Designing a minibinder against a Bacteroidales reverse transcriptase

The surface that the binder covers on this Bacteroidales reverse transcriptase is built from helices and their adjoining loops, with tyrosines and phenylalanines lying among serines and charged side chains. The binder has 73 residues and meets it with two helices joined by a loop.

Target sequence: MVNGVDFIPERDMELYEAYRRALKMREVKSHREAVMRAISSHASRFWISTLQAYRGILLIRKGKTKEKGRSIRNKMIDDIYGIYKELEKKREFKGSSVYFITSFAVYQTAPCFYISYSRALAIIQRINRERKNGR

Starting binder: MEEEEKELAREALRAVMKAFKRLHDRIEELLEENDDGDDDDDEAVQKEIKIADSSQEILVQIYQALQRIMSED

The predicted pose of the binder on its target:
């Protein structure tokens, strides 16, 4: 992963499409509200690598988490761990490694994009510029 | 597609899942061997992760589809 920054084109396009759908809603009165609704919409998966989720889950299992729900990333890891715990109970995952179960968990539908407003706005503005110039 | 073809697909998925479990077990072993904290620099770990990731989304989708079929029974 280059420099550890979340440059994830597939997530960015999903977020942008959610933003475009929000703009079409009658009750949405501003671009700011459309961005907020996009962030809160369901994502096709958790947009984090299996390795990063795995490391976070290992810390939780060892009781070494620093601040629960404090950062967006910690919130995401907590939510992934919840799914992990449900998968762990299934017969077909009995005896499976933590890494394997985590890999299935991160590909589940996520409840939101786990991204700040400022970063989401930057992504959306970048894609708007690209679509204007790339026609 | 009849019940015989569905059963063959189920068996094939089990075999694929078994192979992926062994691959993921190997990744976990490598991560435990490199417990110095920064596994991003380990070329062997990154290579195995890349191999595992290349079709993981498809595997999960197939698994979920079969689970829906078996629950509808």
């Amino acid at each position: 992963m280059v420099n550890g920054v979340d440059f994830i084109p597939e997530r960015d396009m999903e977020l942008y499409e959610a933003y475009r759908r929000a703009l079409k809603m009658r009750e949405v009165k501003s671009h700011r509200e459309a961005v907020m609704r996009a962030i809160s919409s369901h994502a096709s998966r958790f947009w984090i690598s299996t390795l990063q989720a795995y490391r976070g889950i290992l810390l939780i299992r060892k009781g070494k988490t620093k601040e629960k729900g404090r950062s967006i990333r910690n919130k995401m890891i907590d939510d992934i761990y919840g799914i992990y715990k449900e998968l762990e109970k299934k017969r077909e995952f009995k005896g499976s490694s933590v890494y394997f179960i985590t890999s299935f968990a991160v590909y589940q539908t996520a409840p939101c994009f786990y991204i700040s407003y400022s970063r989401a706005l930057a992504i959306i503005q970048r894609i708007n510029r690209e679509r204007k110039n790339g026609r | 597609m009849e019940e015989e073809e569905k059963e063959l697909a189920r068996e094939a998925l089990r075999a694929v899942m078994k192979a992926f479990k062994r691959l993921h077990d190997r990744i976990e072993e490598l991560l435990e061997e490199n417990d110095d904290g920064d596994d991003d620099d380990d070329e062997a770990v990154q290579k195995e992760i890349k191999i595992a990731d290349s079709s993981q989304e498809i595997l999960v989708q197939i698994y979920q589809a079969l689970q829906r079929i078996m629950s509808e029974d």

All structures here are predicted, and every verdict on binding is computed from them rather than measured. Each mutant is made from the baseline, the best design so far, and its changes carry forward only if it becomes the new baseline.

1. There is reason to expect that D38V with Q46M makes binding weaker. In the baseline, the binder's loop residue Asp38 only grazes target Arg55, and Gln46 on helix 2 grazes target Leu51. Both hydrophobic replacements settle against Leu51, and the backbone of binder Asp53 gains a hydrogen bond to target Tyr107. These added contacts do not explain the decline.

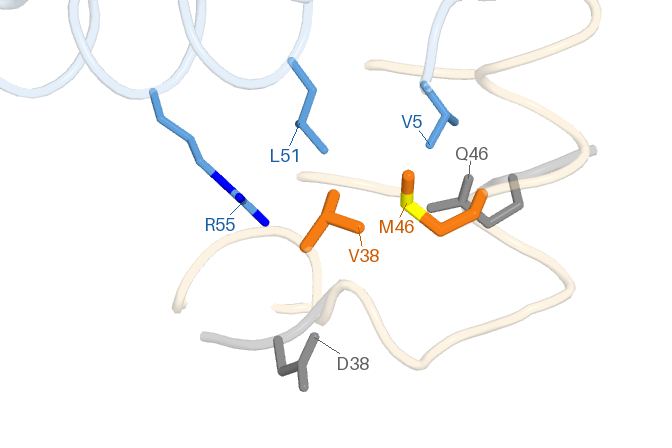
D38V and Q46M near target Val5, Leu51 and Arg55 (blue), with the old binder laid onto the new pose, old side chains gray and new ones orange. Throughout, dashed lines are the polar contacts of just the one model drawn; the discussion ignores those that don't recur across predictions.

2. With E28N and Q46F, binding is expected to decrease relative to the baseline. Glu28 on binder helix 1 hydrogen-bonds to target Ser97 and the backbone of Val98 and Tyr99. Asn28 bonds to target Tyr54 instead, perhaps because it is too short to reach that backbone. Binder Phe46 finds no lasting contact and may share the blame.

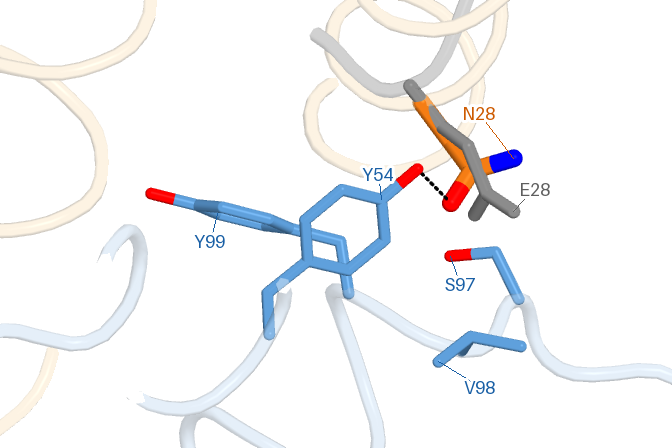
E28N beside target Tyr54, Ser97, Val98 and Tyr99.

3. Provided K21E and Y63N are present, the binder's hold is predicted to loosen sharply. Lys21 on helix 1 hydrogen-bonds to target Ser96 and the Glu92 backbone, while Tyr63 on helix 2 rests against target Glu92, Phe93 and Phe104. The mutant cannot be placed reliably on the target. A negative charge near Glu92 and the loss of an aromatic ring are both plausible causes.

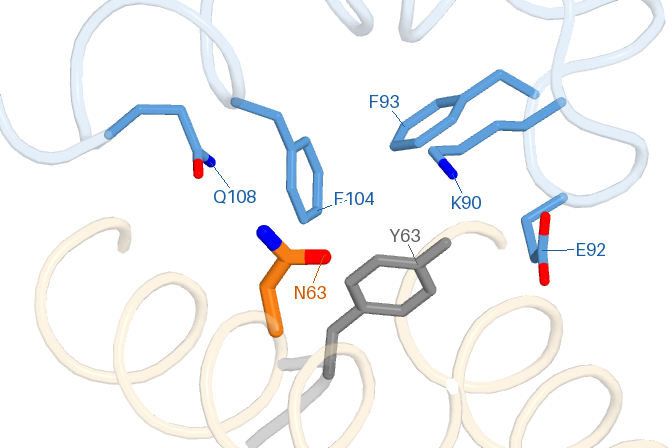
Y63N with target Lys90, Glu92, Phe93, Phe104 and Gln108.

4. Carrying H24G and L59V, the binder is modelled to bind less readily. His24 on helix 1 lies against target Tyr99 and Phe100, which glycine hardly reaches, and binder Lys21 loses its hydrogen bonds. On helix 2, Val59 keeps leucine's contact with target Phe104. Glycine, which also tends to destabilize helices, seems the likelier culprit, though it is not tested alone.

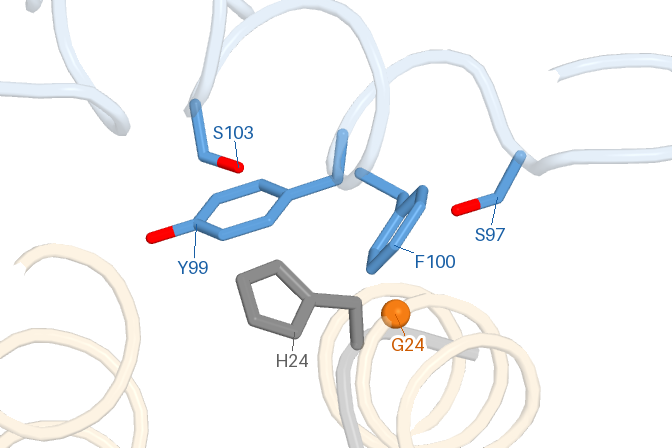
H24G facing target Ser97, Tyr99, Phe100 and Ser103.

5. There is reason to expect that L31F with D39Q makes binding much weaker. Leu31 on binder helix 1 nestles among target Leu51, Tyr54 and Tyr99, and Asp39 in the binder's loop forms a salt bridge with target Arg55. No trustworthy arrangement emerges for the mutant. Phenylalanine may be too bulky here, and neutral glutamine cannot keep the charge pairing.

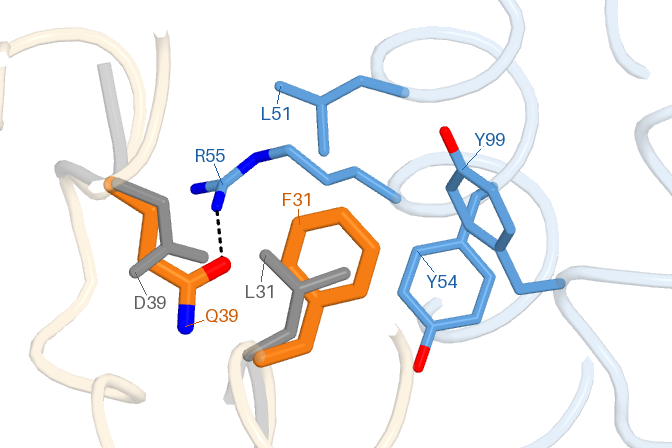
L31F and D39Q with target Leu51, Tyr54, Arg55 and Tyr99.

6. Once R14D and L66Y are made, binding is expected to increase relative to the baseline. Neither original residue holds a contact with the target. Now Asp14 on helix 1 forms a salt bridge with target Arg91, and Tyr66 on helix 2 hydrogen-bonds to target Arg91 and Glu92. Engaging this charged patch apparently outweighs hydrogen bonds lost by binder Lys21, Gln64 and Gln67. This mutant becomes the baseline.

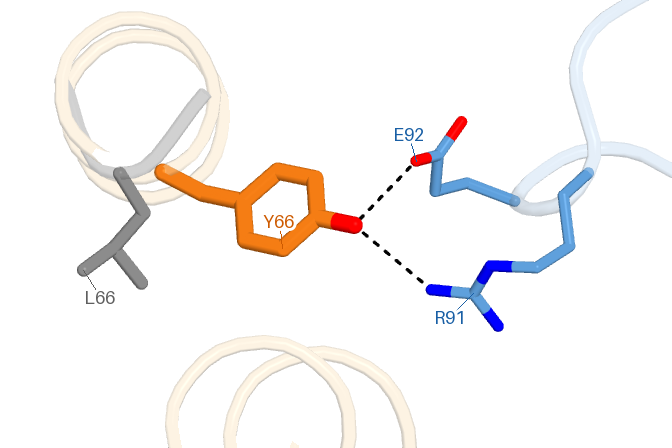
L66Y beside target Arg91 and Glu92.

7. With Q56D and E57A on helix 2, the binder's predicted hold loosens greatly. Gln56 hydrogen-bonds to target Ser103 and leans on target Tyr107, whereas the shorter Asp56 only brushes them. Ala57 still meets Tyr107, as glutamate does, and binder Tyr66 loses its bond to target Glu92. The contacts suggest, without proving, that reach at position 56 matters.

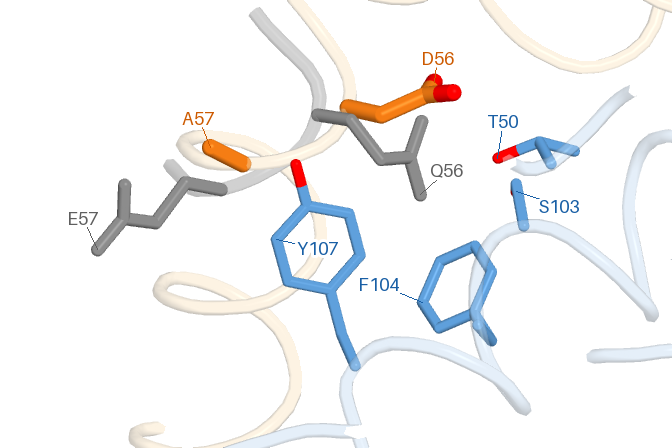
Q56D and E57A with target Thr50, Ser103, Phe104 and Tyr107.

8. Given F20L and E28S, the binder is computed to bind far less readily. Its Phe20 only skims target Phe100, but in the current baseline Glu28 hydrogen-bonds to target Tyr54, Ser97 and the Val98 backbone. The mutant's placement is too uncertain to read contacts from, though serine is probably too short to span those partners.

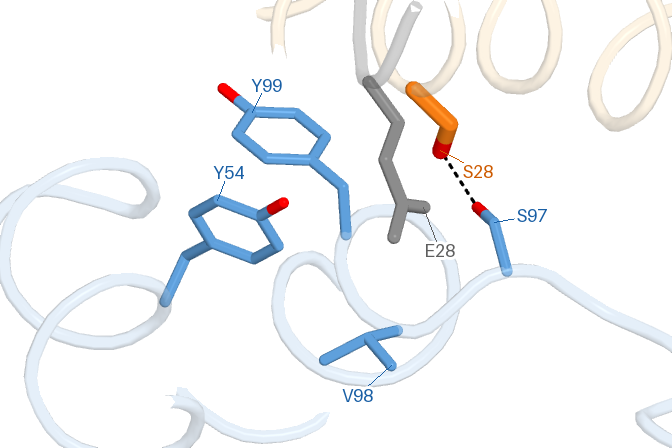
E28S with target Tyr54, Ser97, Val98 and Tyr99.

9. There is reason to expect that K47R, I62S and A65E together make binding neither stronger nor weaker. These helix 2 positions have no persistent contact with the target before or after, which presumably explains their tolerance. The baseline stays as it is.

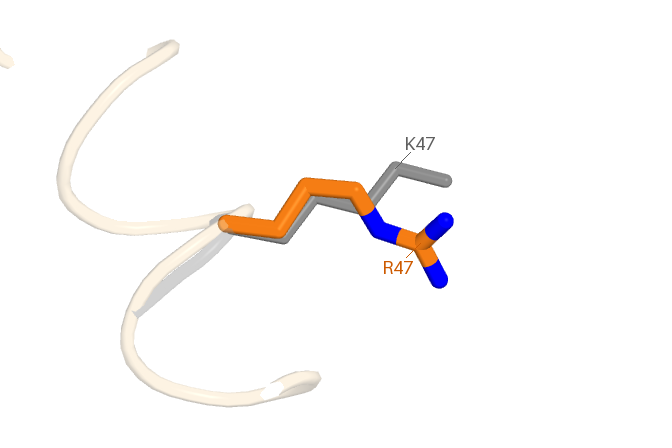
K47R, with no target residue close enough to draw.

10. With D14P and Y63T, binding is expected to fall far below the baseline. The changes remove the aspartate that pairs with target Arg91 and the ring that covers target Phe93 and Phe104, and no dependable complex is predicted. Proline may also distort helix 1, so the causes cannot be separated.

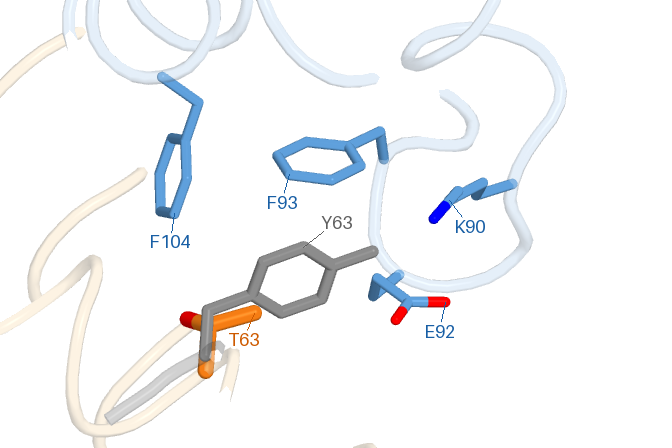
Y63T with target Lys90, Glu92, Phe93 and Phe104.

11. When R10E and L13W are present on helix 1, the modelled hold loosens drastically. Glu10 turns a like-charge encounter with target Arg91 into a salt bridge. Trp13 keeps leucine's contact with target Glu92, bonds to its backbone and reaches target Phe104. Binder Met17 loses its contact with Glu92, and binder Tyr66 its hydrogen bond there, but this hardly explains so large a drop. Attractive local contacts do not guarantee a better design.

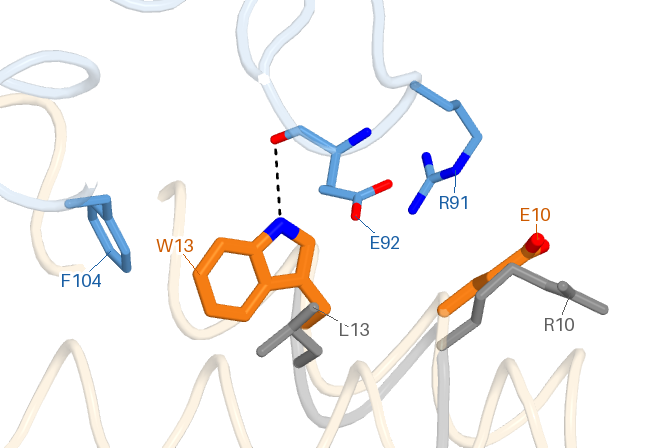
L13W and R10E near target Arg91, Glu92 and Phe104.

12. Bearing E28Q and Q67E, the binder is predicted to bind more readily. Gln28 gives up glutamate's hydrogen bonds to target Tyr54 and Ser97, but stays against Tyr54 and bonds to the backbone of both Val98 and Tyr99. On helix 2, Glu67 turns a glancing contact with target Lys90 into a salt bridge, despite nearby target Glu92, to which binder Tyr63 loses its bond. Either change could supply the gain, and both enter the baseline.

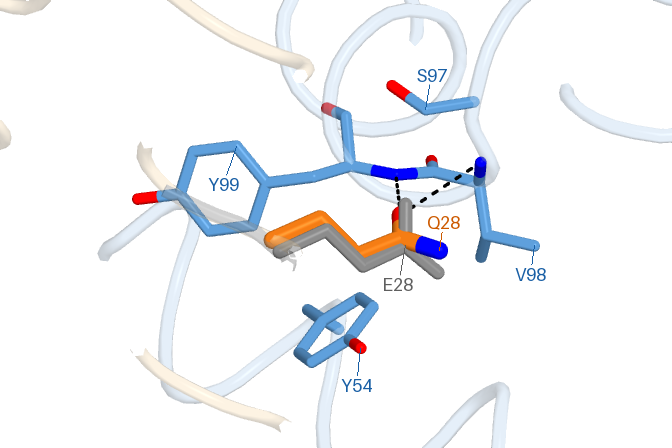
E28Q beside target Tyr54, Ser97, Val98 and Tyr99.

13. There is reason to expect that A19V, Y63W and Q64R make binding stronger. Trp63 keeps tyrosine's contacts with target Glu92, Phe93 and Phe104, extends to Leu87 and Lys90, and hydrogen-bonds to Glu92, which binder Tyr66 releases. Arg64 bonds to the backbone of target Tyr107, where glutamine only grazes target Gln108. Position 19 on helix 1 stays out of contact. The broader ring plausibly helps, but no change is isolated, and all three join the baseline.

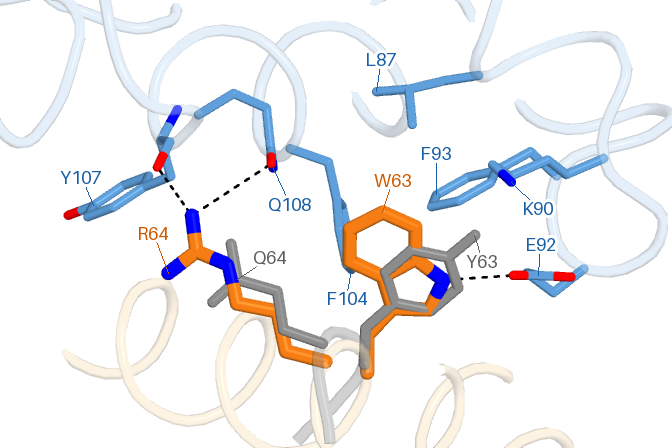
Y63W and Q64R among target Leu87, Lys90, Glu92, Phe93, Phe104 and Tyr107.

14. Once L31Q and V60A are made, binding is expected to decrease steeply from the baseline. Gln31 retains target Leu51 and Tyr54 but loses Tyr99, while Ala60 on helix 2 retains target Tyr107 but loses Phe104. Target Glu92 also trades its bond with binder Trp63 for one with Tyr66. Both changes withdraw hydrophobic cover from aromatic rings, a likely cost.

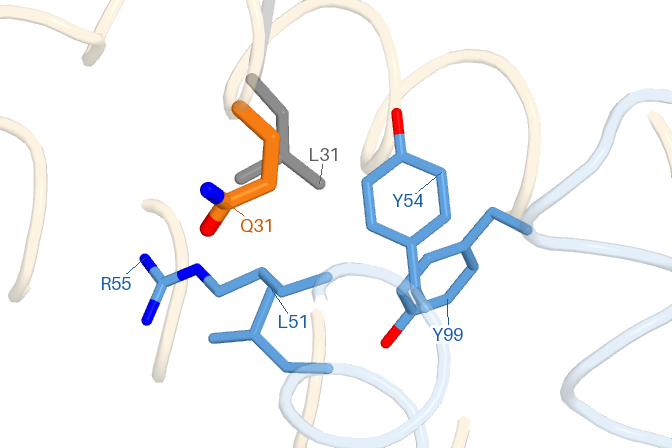
L31Q with target Leu51, Tyr54, Arg55 and Tyr99.

15. With M1V, F20A and D42I present, the binder's hold is predicted to stay level. Loop positions 1 and 42 have no regular target partner in either form, and position 20 on helix 1 remains at the fringe of target Phe100. The binder's Phe20 ring thus seems to add little to the interface. The changes are not kept.

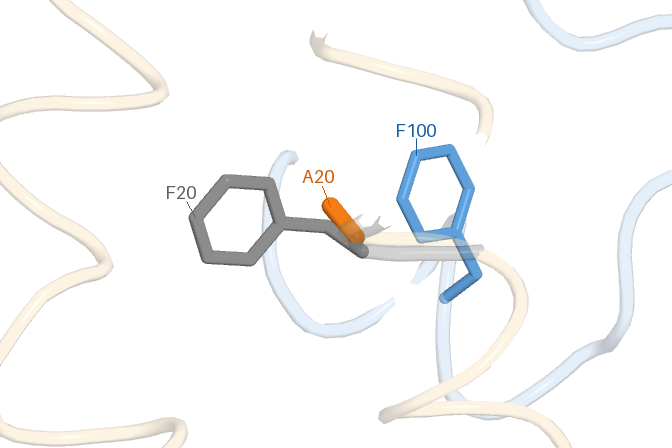
F20A near target Phe100.

16. Carrying Q28L, E32F and D39E, the binder is computed to bind far less readily. Leu28 touches target Tyr54 and Tyr99, but its side chain cannot make glutamine's hydrogen bonds. Phe32 on helix 1 loses glutamate's faint contact with Tyr54, and Glu39 drops the salt bridge to target Arg55 despite keeping the charge. Binder Leu31 also leaves both tyrosines, and binder Asp25 loses its bond to target Ser97. Any of these losses may contribute.

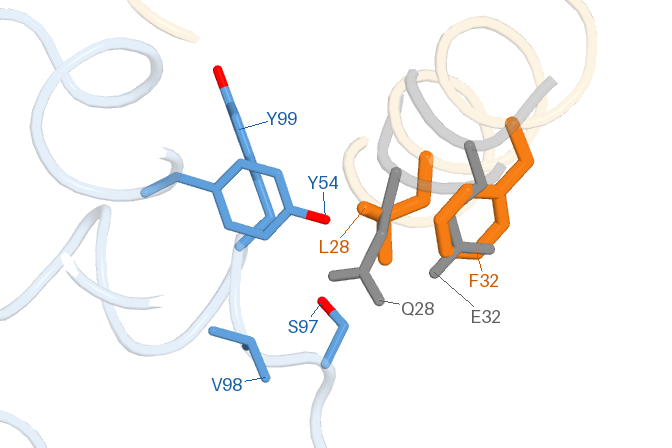
Q28L and E32F with target Tyr54, Ser97, Val98 and Tyr99.

The best design overall is mutant 13, which carries R14D, A19V, E28Q, Y63W, Q64R, L66Y and Q67E. Its interface is modelled with confidence, and its predicted binding is far better than that of the starting binder.

Final binder: MEEEEKELAREALDAVMKVFKRLHDRIQELLEENDDGDDDDDEAVQKEIKIADSSQEILVQIWRAYERIMSED

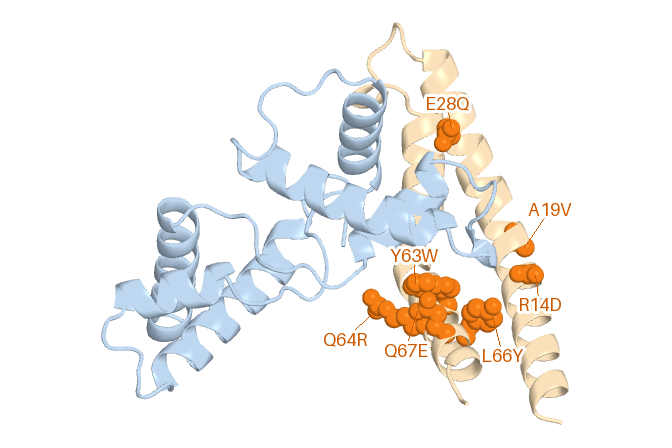
The final complex, with the target pale blue, the binder pale orange and side chains that differ from the start as orange spheres.

What does this target want? Because the changes come in groups, each preference is an inference. The predictions favor covering the target's aromatic surface with the binder's Met17, His24, Leu31, Val60 and a large ring at position 63, tryptophan in the best design. They also favor polar side chains with enough reach: binder Gln28 for the target backbone at Val98 and Tyr99, and binder Gln56 for target Ser103. Around these, the binder's acidic Asp14, Asp39 and Glu67 pair with target Arg91, Arg55 and Lys90 respectively, while its Lys21, Arg64 and Tyr66 add hydrogen bonds.

The predictions disfavor designs with a short or nonpolar side chain at binder position 28, a smaller one at 24, 56, 60 or 63, an aromatic or polar one at 31, or a replacement for Asp39, even glutamate. They favor extending the interface to nearby positive charges while keeping the aromatic cover intact.